User: The target is ribonuclease VapC from Halobacteria.

Target sequence: MSDEYVFDTEAIIAYLYKEPGHEVVADLLDQVFSGETDGVLTETNASEVFYLVARFEGVDDAPTDASLREADRDIRALERQGLELEAADWRLAAEVKADGSISLADAYAVALAHERDATLVAGADDDFDELPIEVDLDRFRNHGV

Starting minibinder sequence: GPEEEEKNELILRRFRMYLFTKLDKPPEKLKRESYDYVETYPSLYTPKAIEKMKELIEEFARR

Computed backbone of the complex, before any changes:
Amino acid sequence: MSDEYVFDTEAIIAYLYKEPGHEVVADLLDQVFSGETDGVLTETNASEVFYLVARFEGVDDAPTDASLREADRDIRALERQGLELEAADWRLAAEVKADGSISLADAYAVALAHERDATLVAGADDDFDELPIEVDLDRFRNHGV
Amino acid sequence: GPEEEEKNELILRRFRMYLFTKLDKPPEKLKRESYDYVETYPSLYTPKAIEKMKELIEEFARR
Repeated sequence: MSDEYVFDTEAIIAYLYKEPGHEVVADLLDQVFSGETDGVLTETNASEVFYLVARFEGVDDAPTDASLREADRDIRALERQGLELEAADWRLAAEVKADGSISLADAYAVALAHERDATLVAGADDDFDELPIEVDLDRFRNHGV
Repeated sequence: GPEEEEKNELILRRFRMYLFTKLDKPPEKLKRESYDYVETYPSLYTPKAIEKMKELIEEFARR
């Protein structure tokens, strides 16, 4: 049985923009794309990736028709290759968000990872240090070389 | 040289997106995490790129 991974927004952005640590995320996504493992992005995190790309590639941090299409292409390409888009339990995500300082989108990623008994692929943010529920965590930027 | 300038521009573009993902955080947390990011991967950057990255951190923290 292969592992299952939930990717947070930062992991997907690092992959798309080749930020430090992207090689770790790329390897995991290659396993997802080959069908070796299952990989999931919450709809909330997908929305966050979308609007960050659309704003960043827009004009004066505002989306344009072109940047919206680019963001859509990025998400659809991941989905077409096998990354699942799923809703997390909003109530569990709300409890996680209320308990700590992580972003709302990261609270959704935590909730889904917990629900699916999956490994959450996230950045090196210390917001994940004291979660109110159990999640296996792969901090893709802590893979020293 | 032009090759080094090209590398620095790519580094800064990637770093700008990283900072963009941090804009919803309180400024002090954005700064701490972003300085940690630069310090974690120092061998990937030239001294000139590091200088500009630090300037960007301060700029984004003021937004």

All structures and binding outcomes discussed here are computed predictions, not measurements.

On the binder's first helix, Arg13 and Arg16 both rest against target Phe56, and Arg13 forms a salt bridge with target Glu57. Before I put R13Y+R16Y on the order sheet, does it hurt binding?

Advisor: Yes, predicted binding suffers, so the starting design remains the baseline. Both tyrosines touch target Phe56, and Tyr13 also meets target Tyr17 and hydrogen bonds to Glu57. These contacts probably fail to repay the loss of two positive charges beside an acidic target.

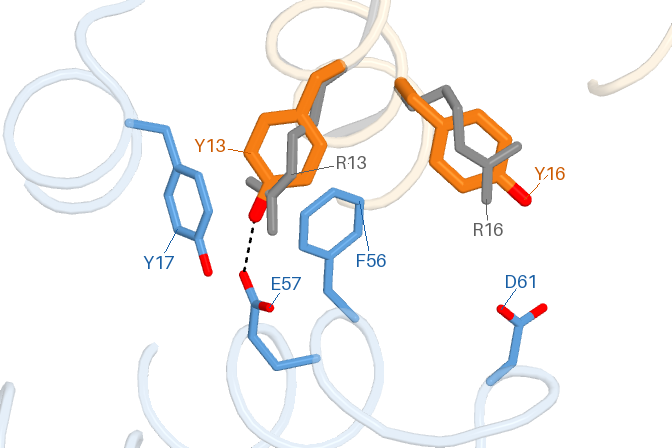
R13Y+R16Y is shown near target Tyr17, Phe56, Glu57 and Asp61, with old side chains gray, new ones orange and target residues blue. In every panel, a dashed line is a polar contact in that particular model; the text follows the consensus of the predictions, so the two can differ.

User: R16L changes only the arginine at position 16, which leans on target Phe56. Does this variant retain less affinity than the baseline?

Advisor: Yes, it is predicted to retain less, and it is dropped. No reliable bound arrangement emerges, so the new contacts are unknown. Hydrophobicity alone apparently cannot substitute for arginine's reach and charge.

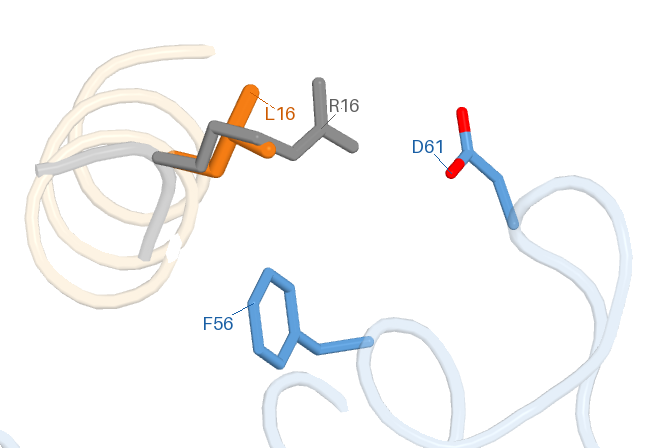
R16L is shown with target Phe56 and Asp61.

User: Binder Glu33, on the second helix, sits close to target Asp125 and Asp126, which share its negative charge. Does E33L compromise binding?

Advisor: No, it's a predicted improvement, and E33L enters the baseline. Leu33 lies against target Asp125, while binder Tyr41 gains contact with target Val145. The likely benefit is relief of repulsion, since leucine fills similar space without bringing a carboxylate to that acidic patch.

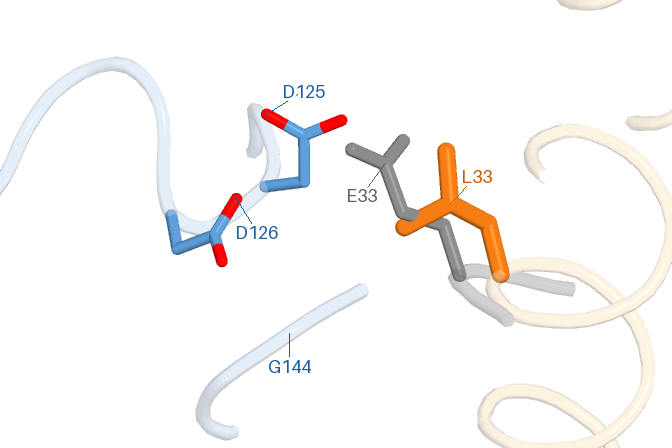
E33L is shown with target Asp125, Asp126 and Gly144.

User: Leu10, on the binder's first helix, has no lasting contact with the target. Is the L10E variant predicted to bind more strongly?

Advisor: No, it appears to bind more weakly, so the baseline stands. Glu10 does not engage the target either, and the contacts leave this result unexplained.

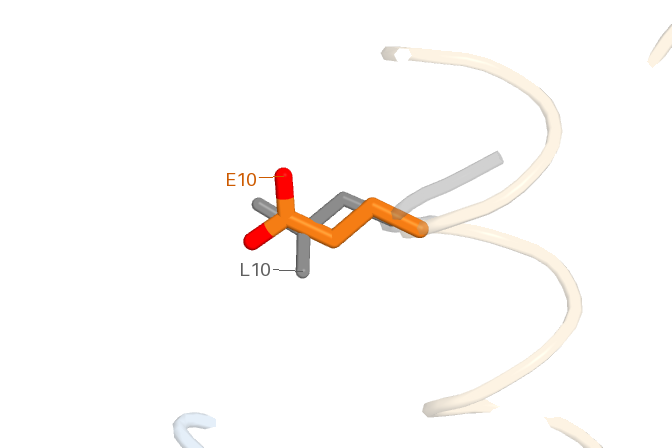
L10E is shown, with no target residue near enough to draw.

User: Binder Phe20, also on the first helix, nestles against target Leu52, Arg55, Phe56 and Asp61. How would binding shift with F20W?

Advisor: It is predicted to weaken, so Phe20 stays. Trp20 keeps the other partners but loses target Phe56, as does binder Arg16. Binder Arg13 trades its salt bridge for a hydrogen bond to the target's Phe56 backbone, and binder Arg14 gains a salt bridge to target Glu19. The larger ring seems to unsettle the fit around target Phe56.

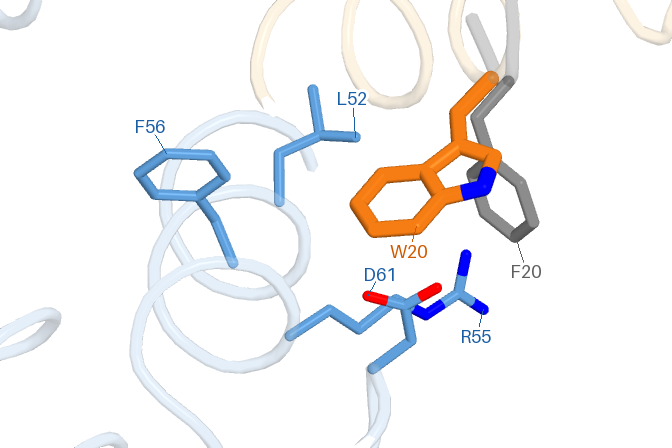
F20W is shown with target Leu52, Arg55, Phe56 and Asp61, with the old binder laid onto the new pose.

User: Binder Arg13 and Phe20 both contact target Phe56, and binder Lys29 pairs with target Asp125 and Asp127. Binder Tyr41 touches target Pro20, Arg141 and Val145 and hydrogen bonds to the Asn142 backbone. Before I order R13H+F20Q+K29Y+Y41H, does it hurt binding?

Advisor: Yes, predicted binding suffers badly, and the variant is set aside. It cannot be placed on the target with confidence. Removing salt bridges and aromatic packing together is a plausible cause, but no single replacement can be blamed.

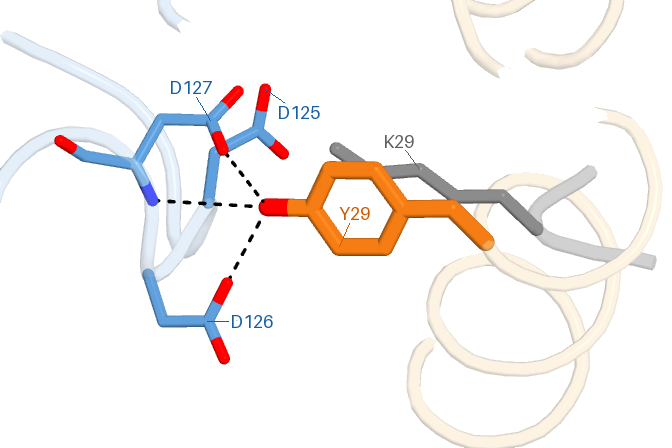
K29Y is shown with target Asp125, Asp126 and Asp127.

User: Met17 reaches from the binder's first helix to target Ile13, Tyr17 and Phe56. Does the M17I variant retain less affinity than the baseline?

Advisor: Yes, it is expected to retain less, so methionine stays. Ile17 keeps those partners and adds target Glu19, and binder Arg16 pairs with target Asp61, but binder Phe20 loses target Leu52. Isoleucine branches near the backbone and may fit this hydrophobic patch less comfortably than flexible methionine.

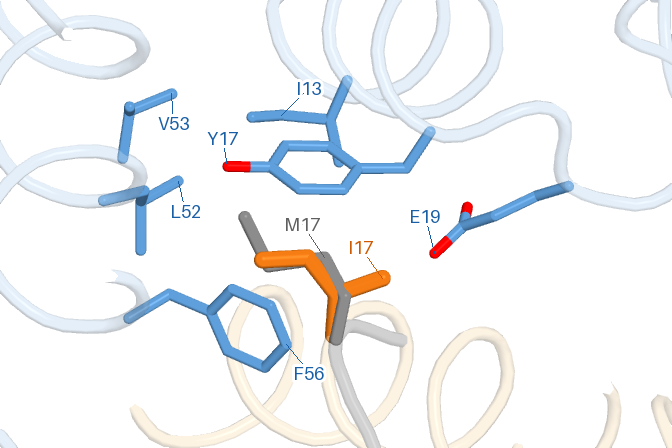
M17I is shown with target Ile13, Tyr17, Glu19, Leu52, Val53 and Phe56.

User: Binder Phe20 sits among target Leu52, Arg55, Phe56 and Asp61, while Lys29, on the binder's second helix, bridges to target Asp125 and Asp127. Does F20Y+K29N compromise binding?

Advisor: Yes, it compromises predicted binding, and neither replacement is kept. Tyr20 hydrogen bonds to target Asp61 but leaves Leu52, and Asn29 finds no stable partner. The lost packing and salt bridges probably outweigh the new bond, though their costs cannot be separated.

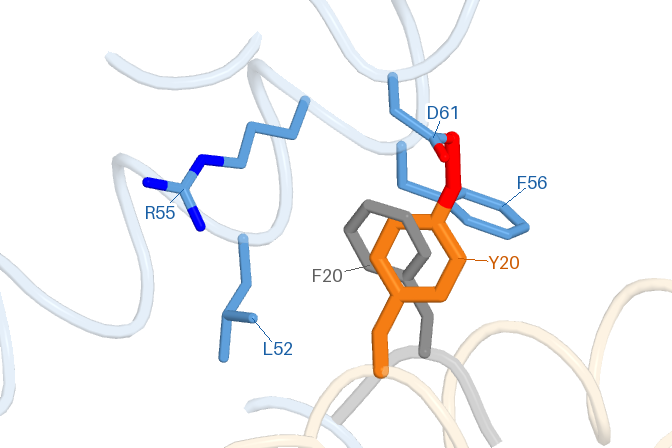
F20Y is shown with target Leu52, Arg55, Phe56 and Asp61.

User: Arg14 on the binder's first helix lies against target Lys18, and Asp36 on its second grazes target Val145. Is R14A+D36Q predicted to bind more strongly?

Advisor: Yes, it appears to, and both replacements join E33L in the baseline. Gln36 has no persistent contact, but binder Ala14, Tyr18 and Tyr37 now rest against target Glu19, and binder Met17 reaches target Leu52. Binder Tyr18 and Tyr41 lose their hydrogen bonds to target Glu19 and Asn142, and Tyr41 leaves target Val145. Removing a bulky positive group beside a lysine may let the helix settle, although shedding Asp36's negative charge could also contribute.

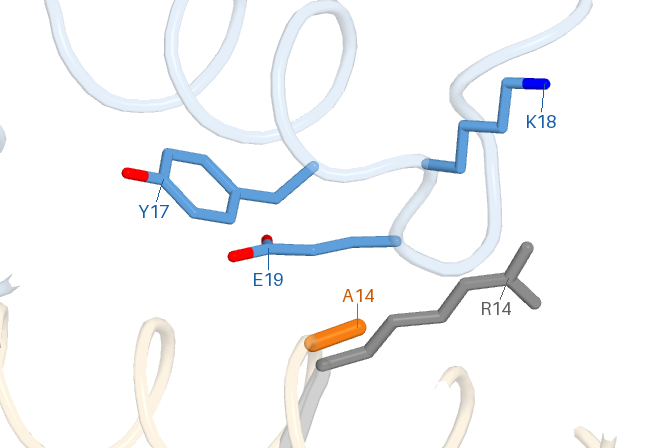
R14A is shown with target Tyr17, Lys18 and Glu19.

User: Binder Met17 now contacts target Ile13, Tyr17, Leu52, Val53 and Phe56, and binder Thr21 touches Leu52 too. Binder Lys29 pairs with target Asp125 and Asp127, and binder Tyr37 meets target Glu19, Pro20 and Arg141. How would binding shift with M17I+T21Y+K29L+Y37F?

Advisor: It is expected to weaken sharply, leaving the baseline unchanged. There is no trustworthy pose to inspect. M17I is already unfavorable alone, and leucine cannot form Lys29's salt bridges, so both may contribute.

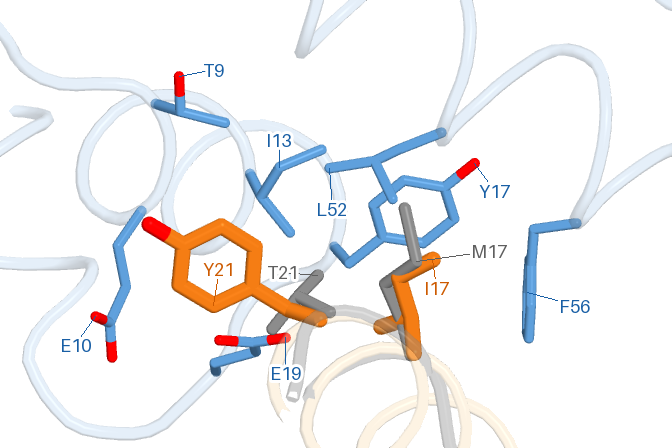
M17I+T21Y is shown with target residues including Glu10, Ile13, Tyr17, Leu52 and Phe56.

User: Binder Ala14 rests on target Glu19, and Tyr45, in a binder loop, just brushes target Pro20. Before I order A14G+Y45F, does it hurt binding?

Advisor: Yes, modelled binding suffers, so the pair is dropped. Gly14 only skims target Tyr17 and Glu19, Phe45 still brushes Pro20, and binder Arg13 loses target Phe56. Glycine removes a packing methyl group and tends to destabilize helices, which could explain the decline, though its effect is not isolated.

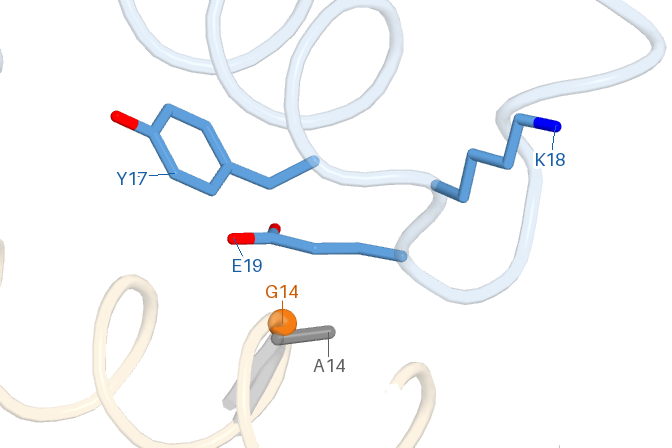
A14G is shown with target Tyr17, Lys18 and Glu19.

User: Neither binder Leu10 nor Glu51, on the binder's third helix, consistently touches the target. Does L10E+E51A retain less affinity than the baseline?

Advisor: No, its predicted affinity is about the same, and the baseline is kept. Neither new residue engages the target, and binder Arg13 slips off target Phe56. E51A might offset a cost of L10E, but the baseline has also changed since L10E alone.

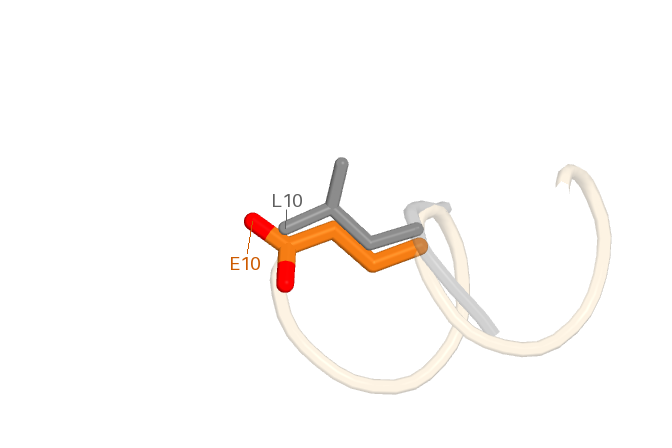
L10E is shown without target residues, as none lies close by.

User: Binder Ala14 touches target Glu19, and binder Met17 fills the patch around target Phe56. Binder Tyr41 meets target Pro20, Gly144 and the Arg141 backbone, while the binder's terminal Arg63 pairs with target Asp61. Does A14Q+M17L+Y41W+R63K compromise binding?

Advisor: Yes, severely, according to the prediction, and none is carried forward. The bound arrangement is too uncertain to read. Several replacements look conservative, but changing size or branching at multiple packed positions may spoil the fit.

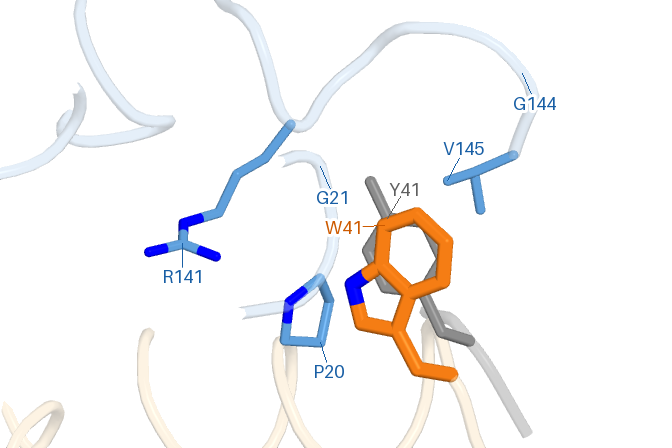
Y41W is shown with target Pro20, Gly21, Arg141, Gly144 and Val145.

User: Binder Glu9 and Leu10 on the first helix and Pro42 on the second lack stable target contacts, and binder Tyr45 only grazes target Pro20. Is E9A+L10E+P42A+Y45F predicted to bind more strongly?

Advisor: Yes, it appears stronger, and it becomes the baseline. Ala9, Glu10 and Ala42 have no regular partners, and Phe45 remains peripheral. Binder Tyr41 moves its hydrogen bond from the backbone of target Arg141 to that of Asn142, and binder Tyr37 leaves target Glu19. These contacts do not clearly explain the gain. Alanine in place of proline may steady the helix beside binder Tyr41, but no variant tests that alone.

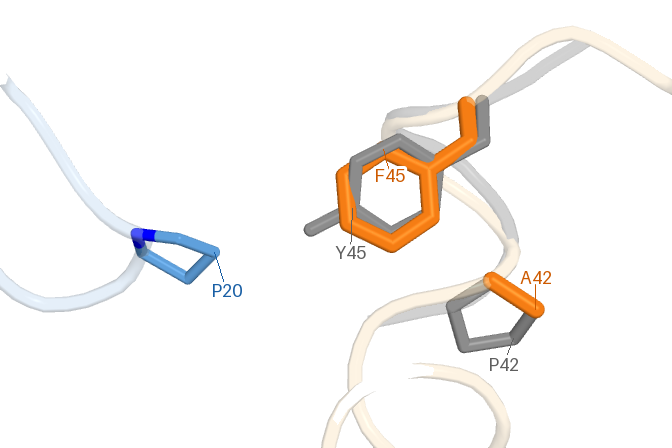
P42A+Y45F is shown with target Pro20.

User: In this baseline, binder Met17 lies against target Ile13, Tyr17, Val53 and Phe56. How would binding shift if it took on M17I now?

Advisor: It is predicted to weaken greatly, so Met17 stays. Ile17 misses target Val53, and binder Tyr18 loses target Glu19. This again suggests that the patch suits a long, unbranched side chain.

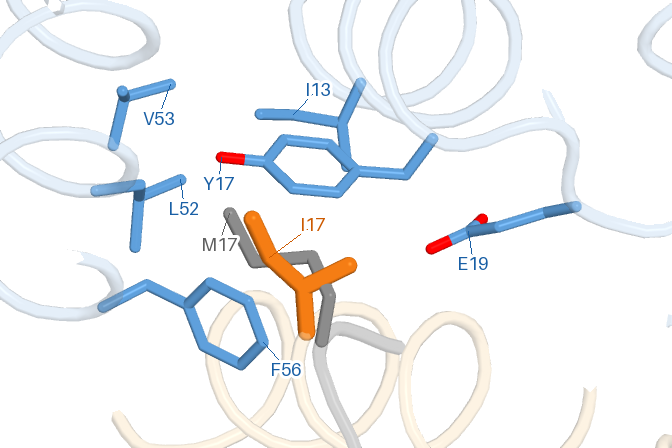
M17I is shown among target Ile13, Tyr17, Glu19, Leu52, Val53 and Phe56.

User: Binder Arg13 touches target Tyr17 and pairs with Glu57, while Lys22, on the same binder helix, pairs with target Glu10. Before R13L+K22E goes on the order sheet, does it hurt binding?

Advisor: Yes, computed binding suffers, and the baseline holds. Leu13 rests on target Phe56 and binder Tyr37 gains target Arg141, but both salt bridges vanish, and Glu22 faces the like charge of target Glu10. The poorer charge match is the likely cause.

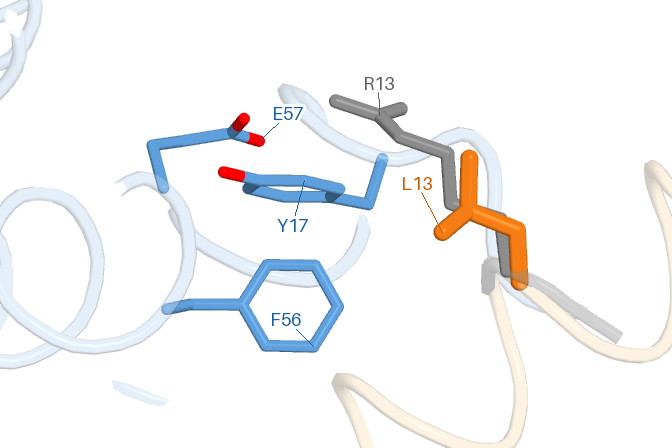
R13L is shown with target Tyr17, Phe56 and Glu57.

User: Binder Arg16 leans on target Phe56, and binder Tyr37 on target Pro20 and Val145. Does R16V+Y37N retain less affinity than the baseline?

Advisor: Yes, it is predicted to retain far less, and it is not adopted. No dependable pose is available. Both replacements shorten side chains that cover nonpolar target surface, so lost packing is a reasonable guess.

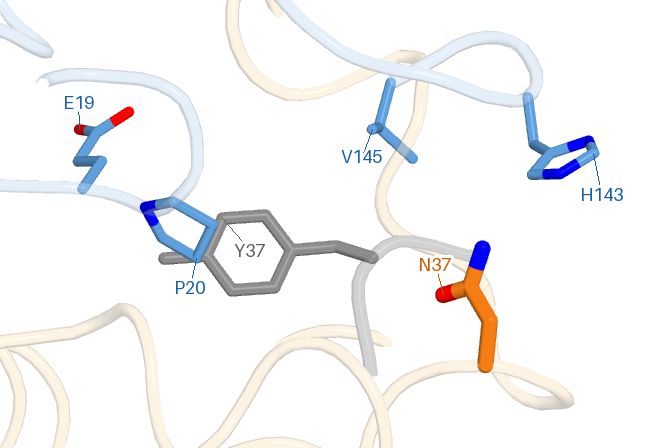
Y37N is shown with target Glu19, Pro20, His143 and Val145, with the variant laid onto the earlier design's pose.

User: Which design comes out best overall?

Advisor: The one carrying E9A+L10E+R14A+E33L+D36Q+P42A+Y45F. It is predicted to bind far better than the start, with a confidently modelled interface.

Its sequence: GPEEEEKNAEILRAFRMYLFTKLDKPPEKLKRLSYQYVETYASLFTPKAIEKMKELIEEFARR

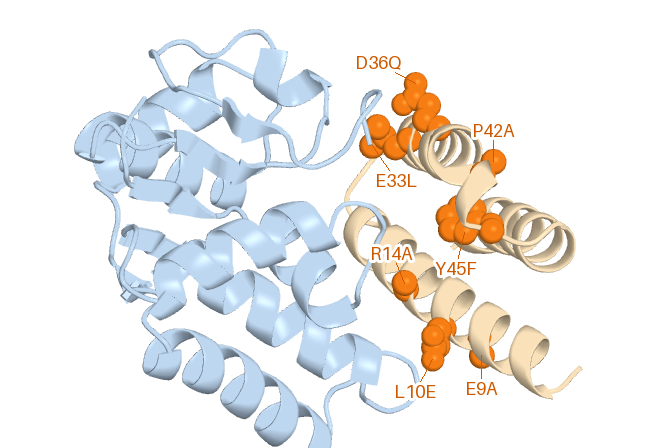
The whole final complex is shown with the target pale blue, the binder pale orange and side chains that differ from the start as orange spheres.

User: What does this target want from a binder?

Advisor: The predictions favor a closely fitted hydrophobic center on the binder's first helix. Flexible Met17 lies against target Ile13, Tyr17, Val53 and Phe56, while binder Phe20 covers target Leu52, Arg55 and Phe56, and binder Arg16 flanks that same Phe56. Beside target Glu19, the best design has a small alanine at position 14, along with Tyr18. On the second helix, binder Tyr37, Tyr41 and Leu44 gather around target Pro20, with the tyrosines also reaching the target's C-terminal tail.

Around that center, they favor positive side chains facing the target's acids: binder Arg13 with target Glu57, Lys22 with target Glu10, Lys25 and Lys29 with the target's Asp125 to Asp127 stretch, and Arg63 with target Asp61. The clearest single gain comes from uncharged leucine replacing glutamate at binder position 33, beside that stretch.

They disfavor isoleucine at binder position 17, tryptophan at 20 and leucine at 16, each tested alone, as well as combinations that strip salt bridges, replace Tyr37 or Tyr41, or put glycine at 14. Replacements away from the interface need judging in context, since L10E and Y45F each appear in both favored and disfavored variants.